Reshaping a minibinder for GreA

The target is transcription elongation factor GreA from a Chloroflexota bacterium.

Target sequence: MADENNPEAVLVTEEDFETMKKNLIELNARVPELSQELHRTRADGDFSENAPLHAAREEMSKLQSSIRDLEAQINNAVIQSNRNDGRSGLGSVITIRDANGNEREITLVSHVEANPPTHISIESPMGEALFNRASGELAKFDAPKGEIALQILNIKN

Starting binder: MSEEEEEDELLLASMSYKELKKLIQEMEEEFEKNGDPKYRGYSRKFYRLAYKKYKELYKKEKKKQ

This is the structural model for those sequences.
């Protein structure tokens, strides 16, 4: 039952998708530079490990993992249009009020554009609670010390 | 709860599992190199809160598999 849809699907806006492709290009461009650093480091120490070589290998491993992850996200991306039914979704700008009466504006985004606390991934606890809501609704989610409730004041799609 | 604590709570709840994992790794690397946090988010208290939230999200991530 749970596997009728692609469980690895990544919901993104069209802007998110273009950003993902741009980021992949930037990551791939780092590969030749880091590979050259690895060659220089090995020449200095023959085949023995040293701190610069170890660090360069770790950086290359992280880079390759990031590339692999991003490629998977792009391959599984499902572009979702902005909502026109007044409810929050990807790309919505939401005005919220906390229990102290403080108001702030946040944007619901995909993981690619996330920059907490203003650009909130829909995969985060806060983002999940704010997704598919209408103005006037109360969004509740867990934080380290307990539940937080935010009043949704306005939604711009 | 103080305004600073409320901001930390909101910040951590606004982070996905992937974002929080990266933050934990960065804090641990910084502690190993320097021993002293440079930013508000790197205090021992903040680290404990972040790690608590990380464990919660890790359990949810494991269930999805």
């Amino acid at each position: 039952m749970a596997d009728e849809n692609n469980p690895e699907a990544v919901l993104v806006t069209e802007e998110d998708f273009e950003t993902m492709k741009k980021n992949l290009i930037e990551l791939n461009a780092r590969v030749p530079e880091l590979s050259q650093e690895l060659h220089r480091t090995r020449a200095d120490g023959d085949f023995s490990e040293n701190a610069p070589l170890h660090a360069a290998r770790e950086e290359m491993s992280k880079l390759q993992s990031s590339i692999r992850d991003l490629e998977a996200q792009i391959n599984n991306a499902v572009i979702q249009s902005n909502r026109n039914d007044g409810r929050s979704g990807l790309g919505s700008v939401i005005t919220i009020r906390d229990a102290n009466g403080n108001e702030r504006e946040i944007t619901l985004v995909s993981h690619v554009e996330a920059n907490p606390p203003t650009h909130i991934s829909i995969e985060s606890p806060m983002g999940e609670a704010l997704f598919n809501r209408a103005s006037g609704e109360l969004a509740k989610f867990d934080a380290p010390k307990g539940e937080i409730a935010l009043q949704i004041l306005n939604i711009k799609n | 709860m103080s305004e600073e604590e409320e901001e930390d709570e909101l910040l951590l709840a606004s982070m996905s599992y992937k974002e929080l994992k990266k933050l934990i790794q960065e804090m641990e690397e910084e502690f190993e190199k320097n021993g002293d946090p440079k930013y508000r988010g790197y205090s021992r208290k903040f680290y404990r809160l972040a790690y608590k939230k990380y464990k919660e999200l890790y359990k949810k991530e494991k269930k999805k598999q």

Nothing here has been tested in the lab: all structures and effects on binding are model predictions.

Is binding gained or reduced with S14→H/K18→T? In the starting binder, our first baseline, S14 sits against the target's I120 and M126, its backbone hydrogen-bonded to S124, while K18 touches target H111.

Prediction: greatly reduced, so the baseline stays. No reliable bound structure emerges. Histidine may be too bulky for the serine's niche, though either substitution could be responsible.

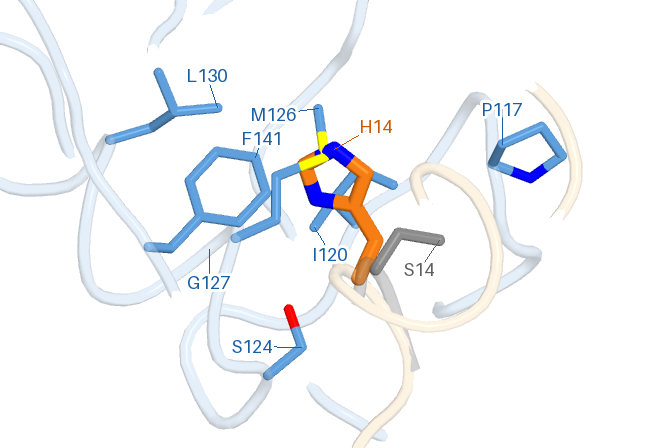
S14→H overlaid on the baseline pose near I120, S124 and M126, with the old side chain gray, the new one orange and target residues blue. These views use one predicted model apiece and draw its polar contacts as dashes; the description keeps to bonds found in a majority of the models.

Where does E5→L land relative to the baseline? E5, in the binder's first helix, forms a salt bridge with target K145.

Prediction: below it. Leucine only grazes K145, and losing the charge pair probably explains the drop.

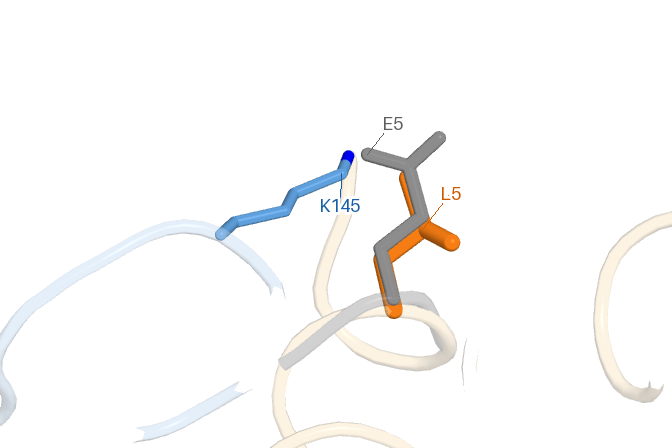
E5→L beside target K145.

Would E7→R/M15→R/K52→A be preferred for engaging the target? E7 pairs with the target's R104, M15 rests on its P116, and K52 lies against its P144, hydrogen-bonding to the backbone.

Prediction: no, the baseline binds far better. The model cannot place this design with confidence. Arginine facing R104 could be repelled and alanine cannot make lysine's hydrogen bond, but the three effects are entangled.

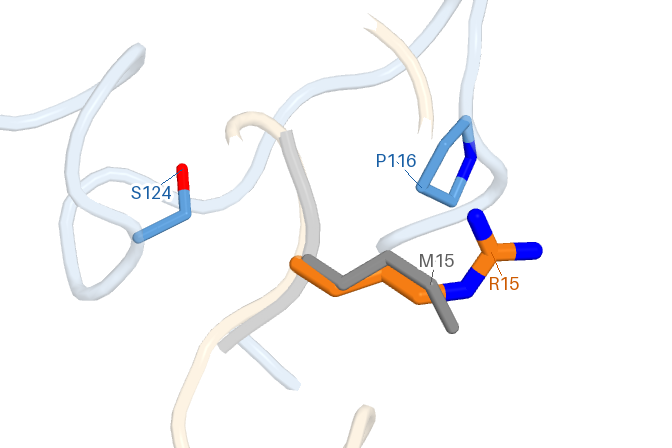
M15→R near target P116 and S124.

With E6→Q/E9→D/K18→P, would the complex be more or less stable? E6 hydrogen-bonds to target N100, E9 lies along target A143, P144 and K145, bonding to the K145 backbone, and K18 touches target H111.

Prediction: more stable, and this becomes the baseline. Q6 and D9 preserve both hydrogen bonds, P18 has no persistent contact, and binder M1 now reaches K145. Proline might steady the start of the second helix, but the contacts do not clearly explain the gain.

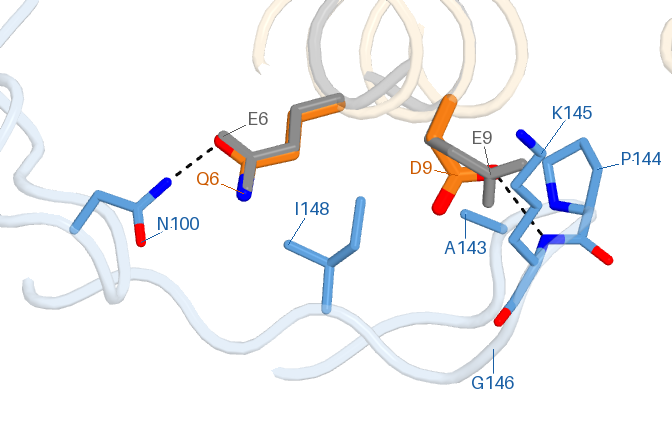
E9→D and E6→Q with target N100 and A143 through G146.

What affinity change is expected for M1→Y/D9→Y/K53→W? M1 and D9 both touch target K145, with D9 bonding to its backbone. K53, in the third helix, contacts target P125 and P144 and hydrogen-bonds to the D142 backbone.

Prediction: a decrease. Both tyrosines reach target I148, Y1 bonds to the G146 backbone, and W53 spreads onto F141 and A143. Yet the hydrogen bonds from binder positions 6, 9 and 53 disappear, as does some packing by L10 and L11. The large rings may unsettle the first helix.

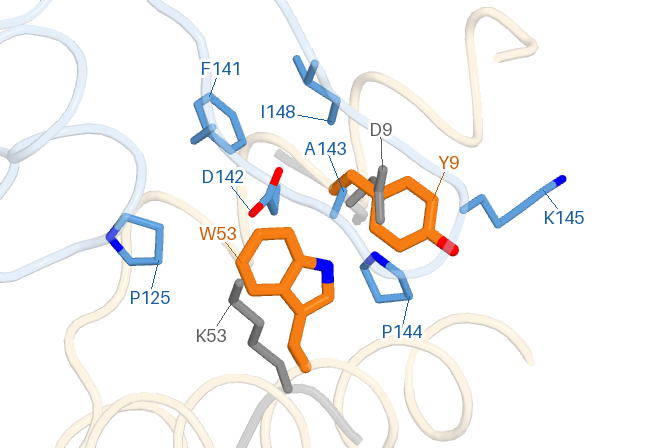
K53→W and D9→Y near target P125, F141, P144 and K145.

Is S14→D/L57→W a better, worse or equivalent binder? S14 nestles against the target's I120 and M126, and L57 rests on its P125.

Prediction: much worse, with no dependable binding pose. A charge beside those hydrophobic residues is probably costly, although the tryptophan could also interfere.

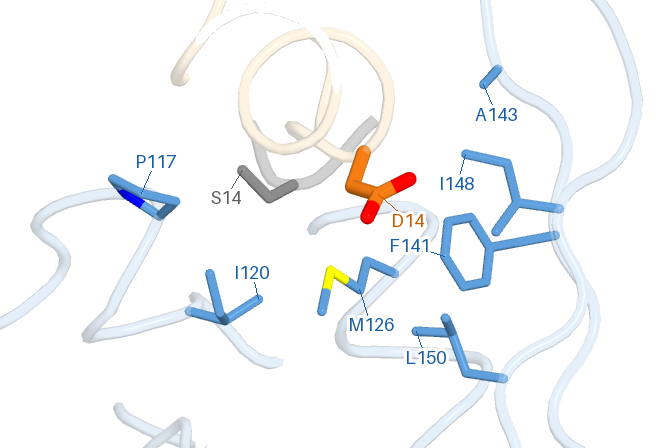
S14→D overlaid on the baseline pose near target I120, M126 and F141.

Is binding gained or reduced with E5→G/L11→Q? E5 supplies the salt bridge to target K145, and L11 covers target P116 and P117.

Prediction: sharply reduced, and the binder's placement becomes uncertain. Glycine removes the charge and may loosen the helix, while polar glutamine is probably a poorer partner for proline rings.

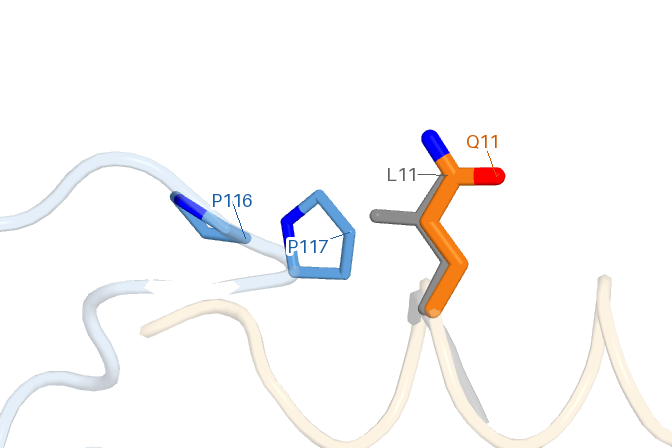
L11→Q beside target P116 and P117.

Where does E56→M land relative to the baseline? E56, in the third helix, has no lasting contact with the target.

Prediction: below it. Methionine just brushes the target's D142, A143 and P144, which does not explain the decline.

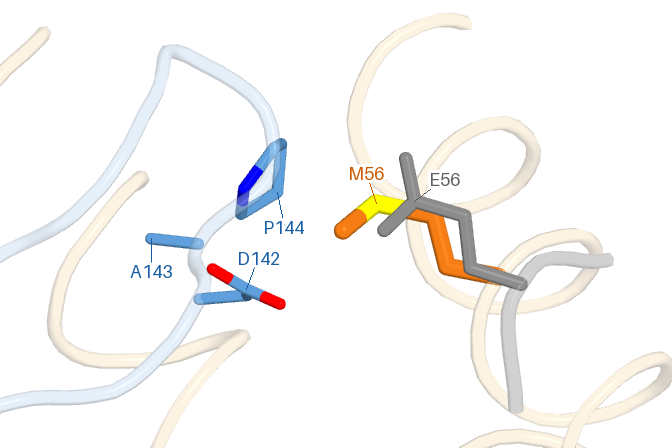
E56→M near target D142, A143 and P144.

Would D9→L/A13→G/Y39→K be preferred over the baseline? D9 bonds to the target's K145 backbone. A13 fits against target F141 and A143 and shares a backbone hydrogen bond with M126. Y39 is in a loop without stable target contacts.

Prediction: no, the baseline binds much better. L9 reaches target P144 and I148 but loses the hydrogen bond, and K39 makes no lasting contact. G13 keeps its backbone bond but loses its packing, and binder L10 also leaves F141. Weaker hydrophobic contact there plausibly contributes.

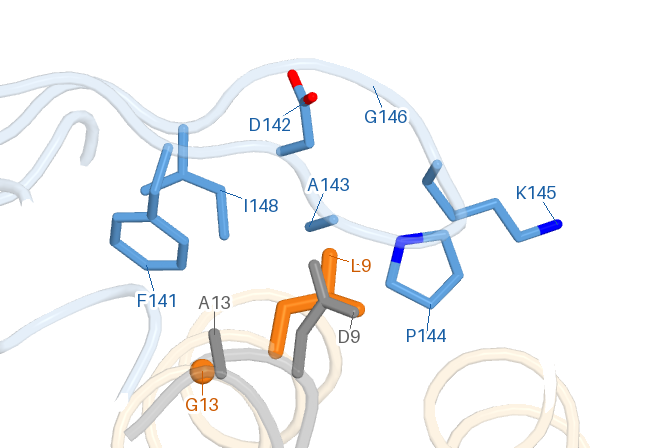
D9→L and A13→G near target F141, A143, K145 and I148.

Would L10→G/S14→E/L49→V make the complex more or less stable? On the target, L10 contacts R104, M126 and F141, S14 meets I120 and M126, and L49 lies against P144 and K145.

Prediction: far less stable, with no trustworthy pose. Glycine strips away a hydrophobic side chain, and valine shortens another. As with histidine and aspartate, glutamate may be too large or polar for position 14, though none was tested alone.

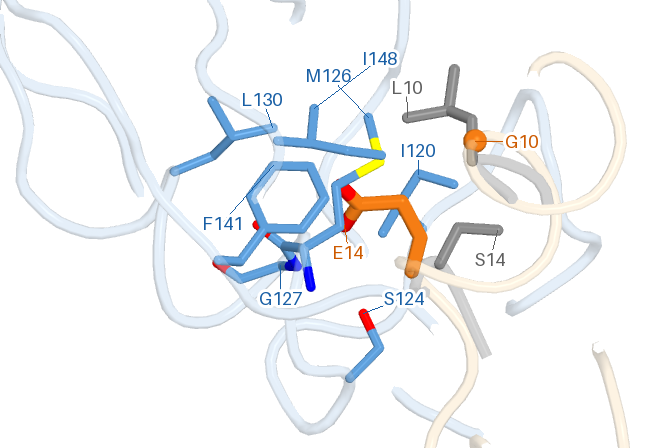
L10→G and S14→E overlaid on the baseline pose near target I120, M126 and F141.

What affinity change is expected for K53→S? K53 touches the target's P125 and P144 and bonds to its D142 backbone.

Prediction: an increase, so S53 joins the baseline. Serine gives up the hydrogen bond and scarcely reaches P144, while binder K52 gains packing against that proline. A small side chain may let its neighbor settle closer, which also fits the poorer showing of the design containing W53.

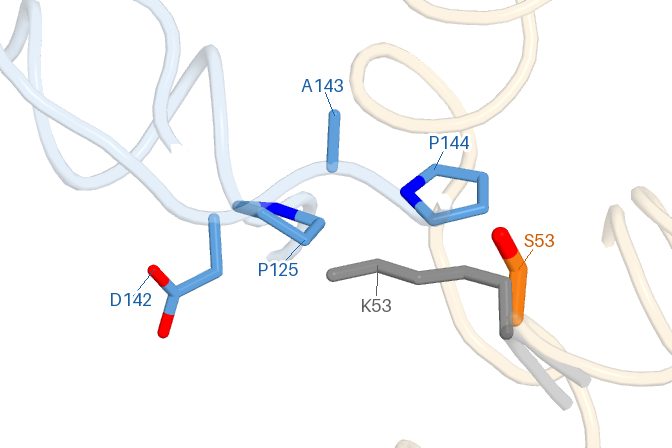
K53→S with target P125, D142, A143 and P144.

Is E4→K/S16→D better, worse or equivalent? E4 has no regular target partner. S16, in the loop after the first helix, touches target E123 and S124.

Prediction: better, and both substitutions are carried forward. D16 keeps those contacts and adds hydrogen bonds to target H111 and S121, both good donors for a carboxylate. That is the likelier source of the gain, although K4, still without a partner, could help indirectly.

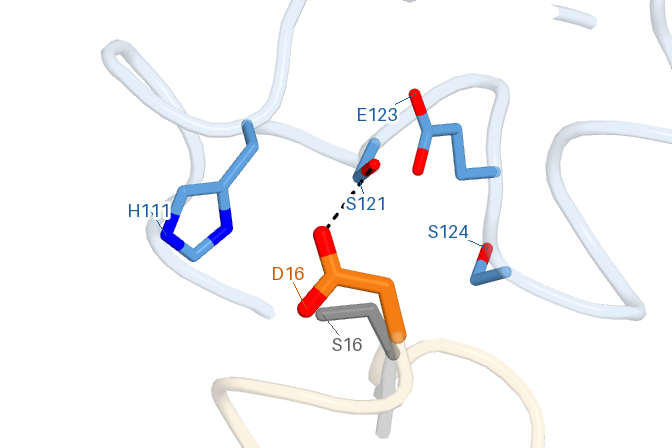
S16→D among target H111, S121, E123 and S124.

Is binding gained or reduced with E56→M on this baseline? E56 still makes no consistent target contact.

Prediction: neither, it is essentially unchanged, and E56 stays. Methionine now rests on target D142 and A143 without evident benefit. The same substitution was unfavorable earlier, so its effect seems to depend on the surrounding sequence.

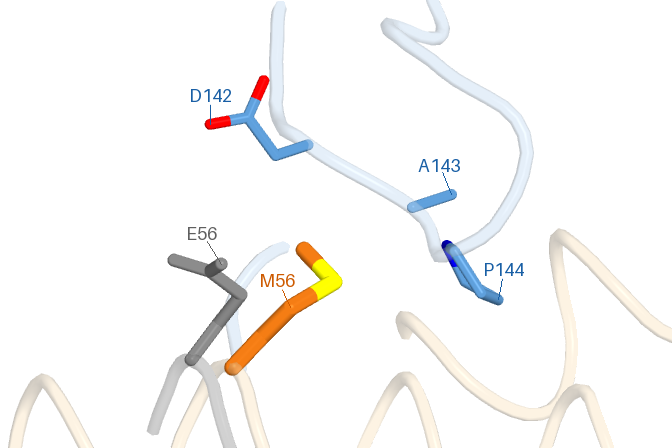
E56→M beside target D142, A143 and P144.

Where does L10→I/Y39→E land relative to the baseline? L10 now contacts the target's M126, F141 and I148, while Y39 has no steady partner.

Prediction: on par, so the baseline is kept. I10 retains only M126, and E39 does not engage the target. Staying hydrophobic may matter more at position 10 than exact shape.

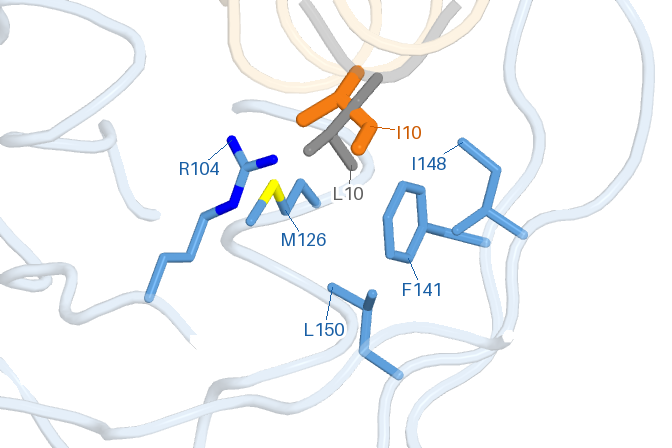
L10→I near target M126, F141 and I148.

Would L10→I/K52→E be preferred over the baseline? L10 sits on target M126, F141 and I148, and K52 leans on target P144 and bonds to its backbone.

Prediction: no, the baseline binds better. I10 again keeps only M126, E52 disengages, and binder S14 loses its bond to target S124. Since isoleucine was tolerated before, suspicion falls on glutamate, which cannot donate a hydrogen bond to a backbone carbonyl.

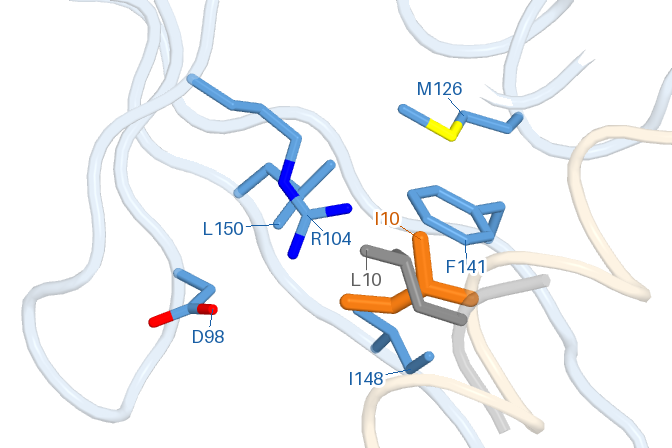
L10→I with target R104, M126, F141 and I148.

Would L11→I/D16→Q make the complex more or less stable? L11 covers the target's P116 and P117, and D16 hydrogen-bonds to its H111 and S121.

Prediction: much less stable, with no convincing bound arrangement. Glutamine may be too long for aspartate's bonding geometry, and isoleucine may fit the prolines less well.

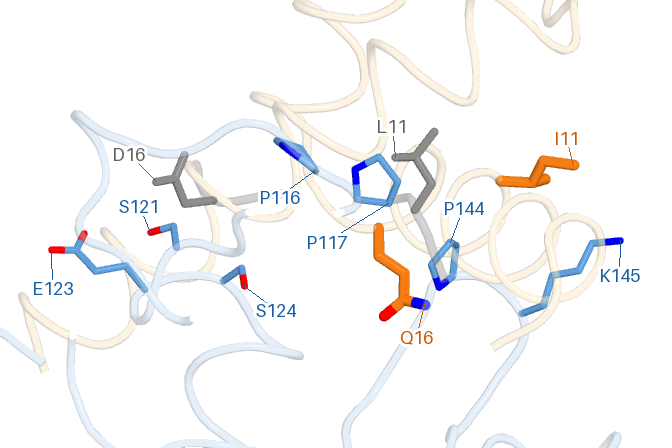
D16→Q and L11→I overlaid on the baseline pose near target P116, P117 and S121.

What affinity change is expected for E5→Q/A13→V? E5 pairs with target K145, and A13 tucks against target F141 and A143 while bonding to the M126 backbone.

Prediction: a large decrease, leaving the pose unresolved. Neutral glutamine cannot form the salt bridge, and valine may crowd a spot where the two backbones meet.

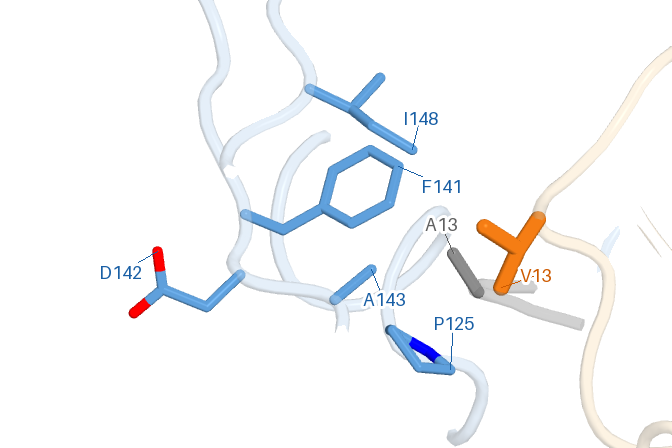
A13→V near target P125, F141 and A143.

Is E7→R/L12→M better, worse or equivalent? E7 forms a salt bridge with target R104, though it also lies near the like-charged D98. L12 touches target P144.

Prediction: worse. M12 stays on P144, but R7 finds no stable partner, and the binder's E5 and L57 lose their contacts with K145 and P125. The charge reversal is the likelier cause.

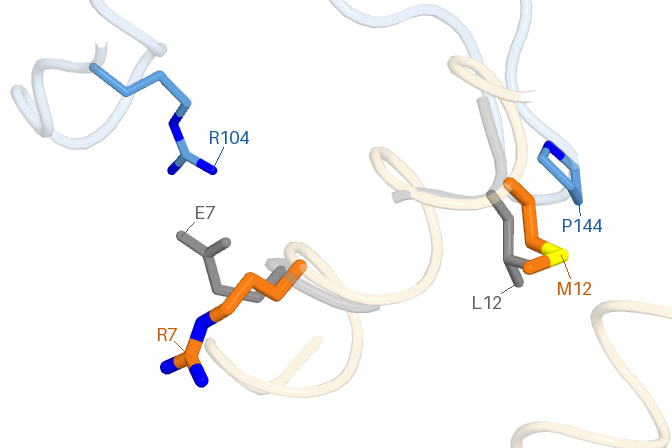
L12→M and E7→R with target P144 and R104.

The best design overall carries E4→K/E6→Q/E9→D/S16→D/K18→P/K53→S. It is predicted to bind far better than the starting sequence, with a confidently modelled interface.

Final binder: MSEKEQEDDLLLASMDYPELKKLIQEMEEEFEKNGDPKYRGYSRKFYRLAYKSYKELYKKEKKKQ

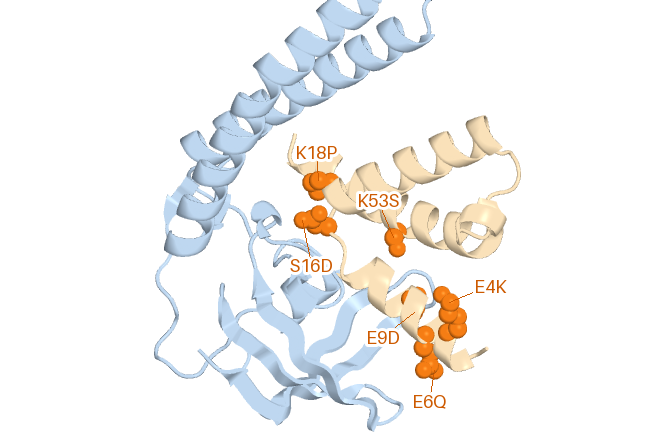
The final complex, with the target pale blue, the binder pale orange and side chains that differ from the start as orange spheres.

The predictions favor an interface carried by the binder's first helix and the loop after it. It needs a hydrophobic residue at 10 for the target's M126, leucine at 11 for its P116 and P117, and small alanine and serine at 13 and 14 against its F141, M126 and I120. Around this center, the favored residues are acidic: E5 for target K145, E7 for R104, D9 for the K145 backbone, and D16 for H111 and S121. In the third helix, lysine at 52 holds target P144, helped by a small neighbor at 53.

The same predictions argue against bulk or charge at 14, glycine at 10 or 13, removing the charge at 5, and reversing it at 7 or 52, though most of these were seen only in combination. Extra hydrophobic contact from positions 9, 53 or 56 brings no predicted gain in any design tried.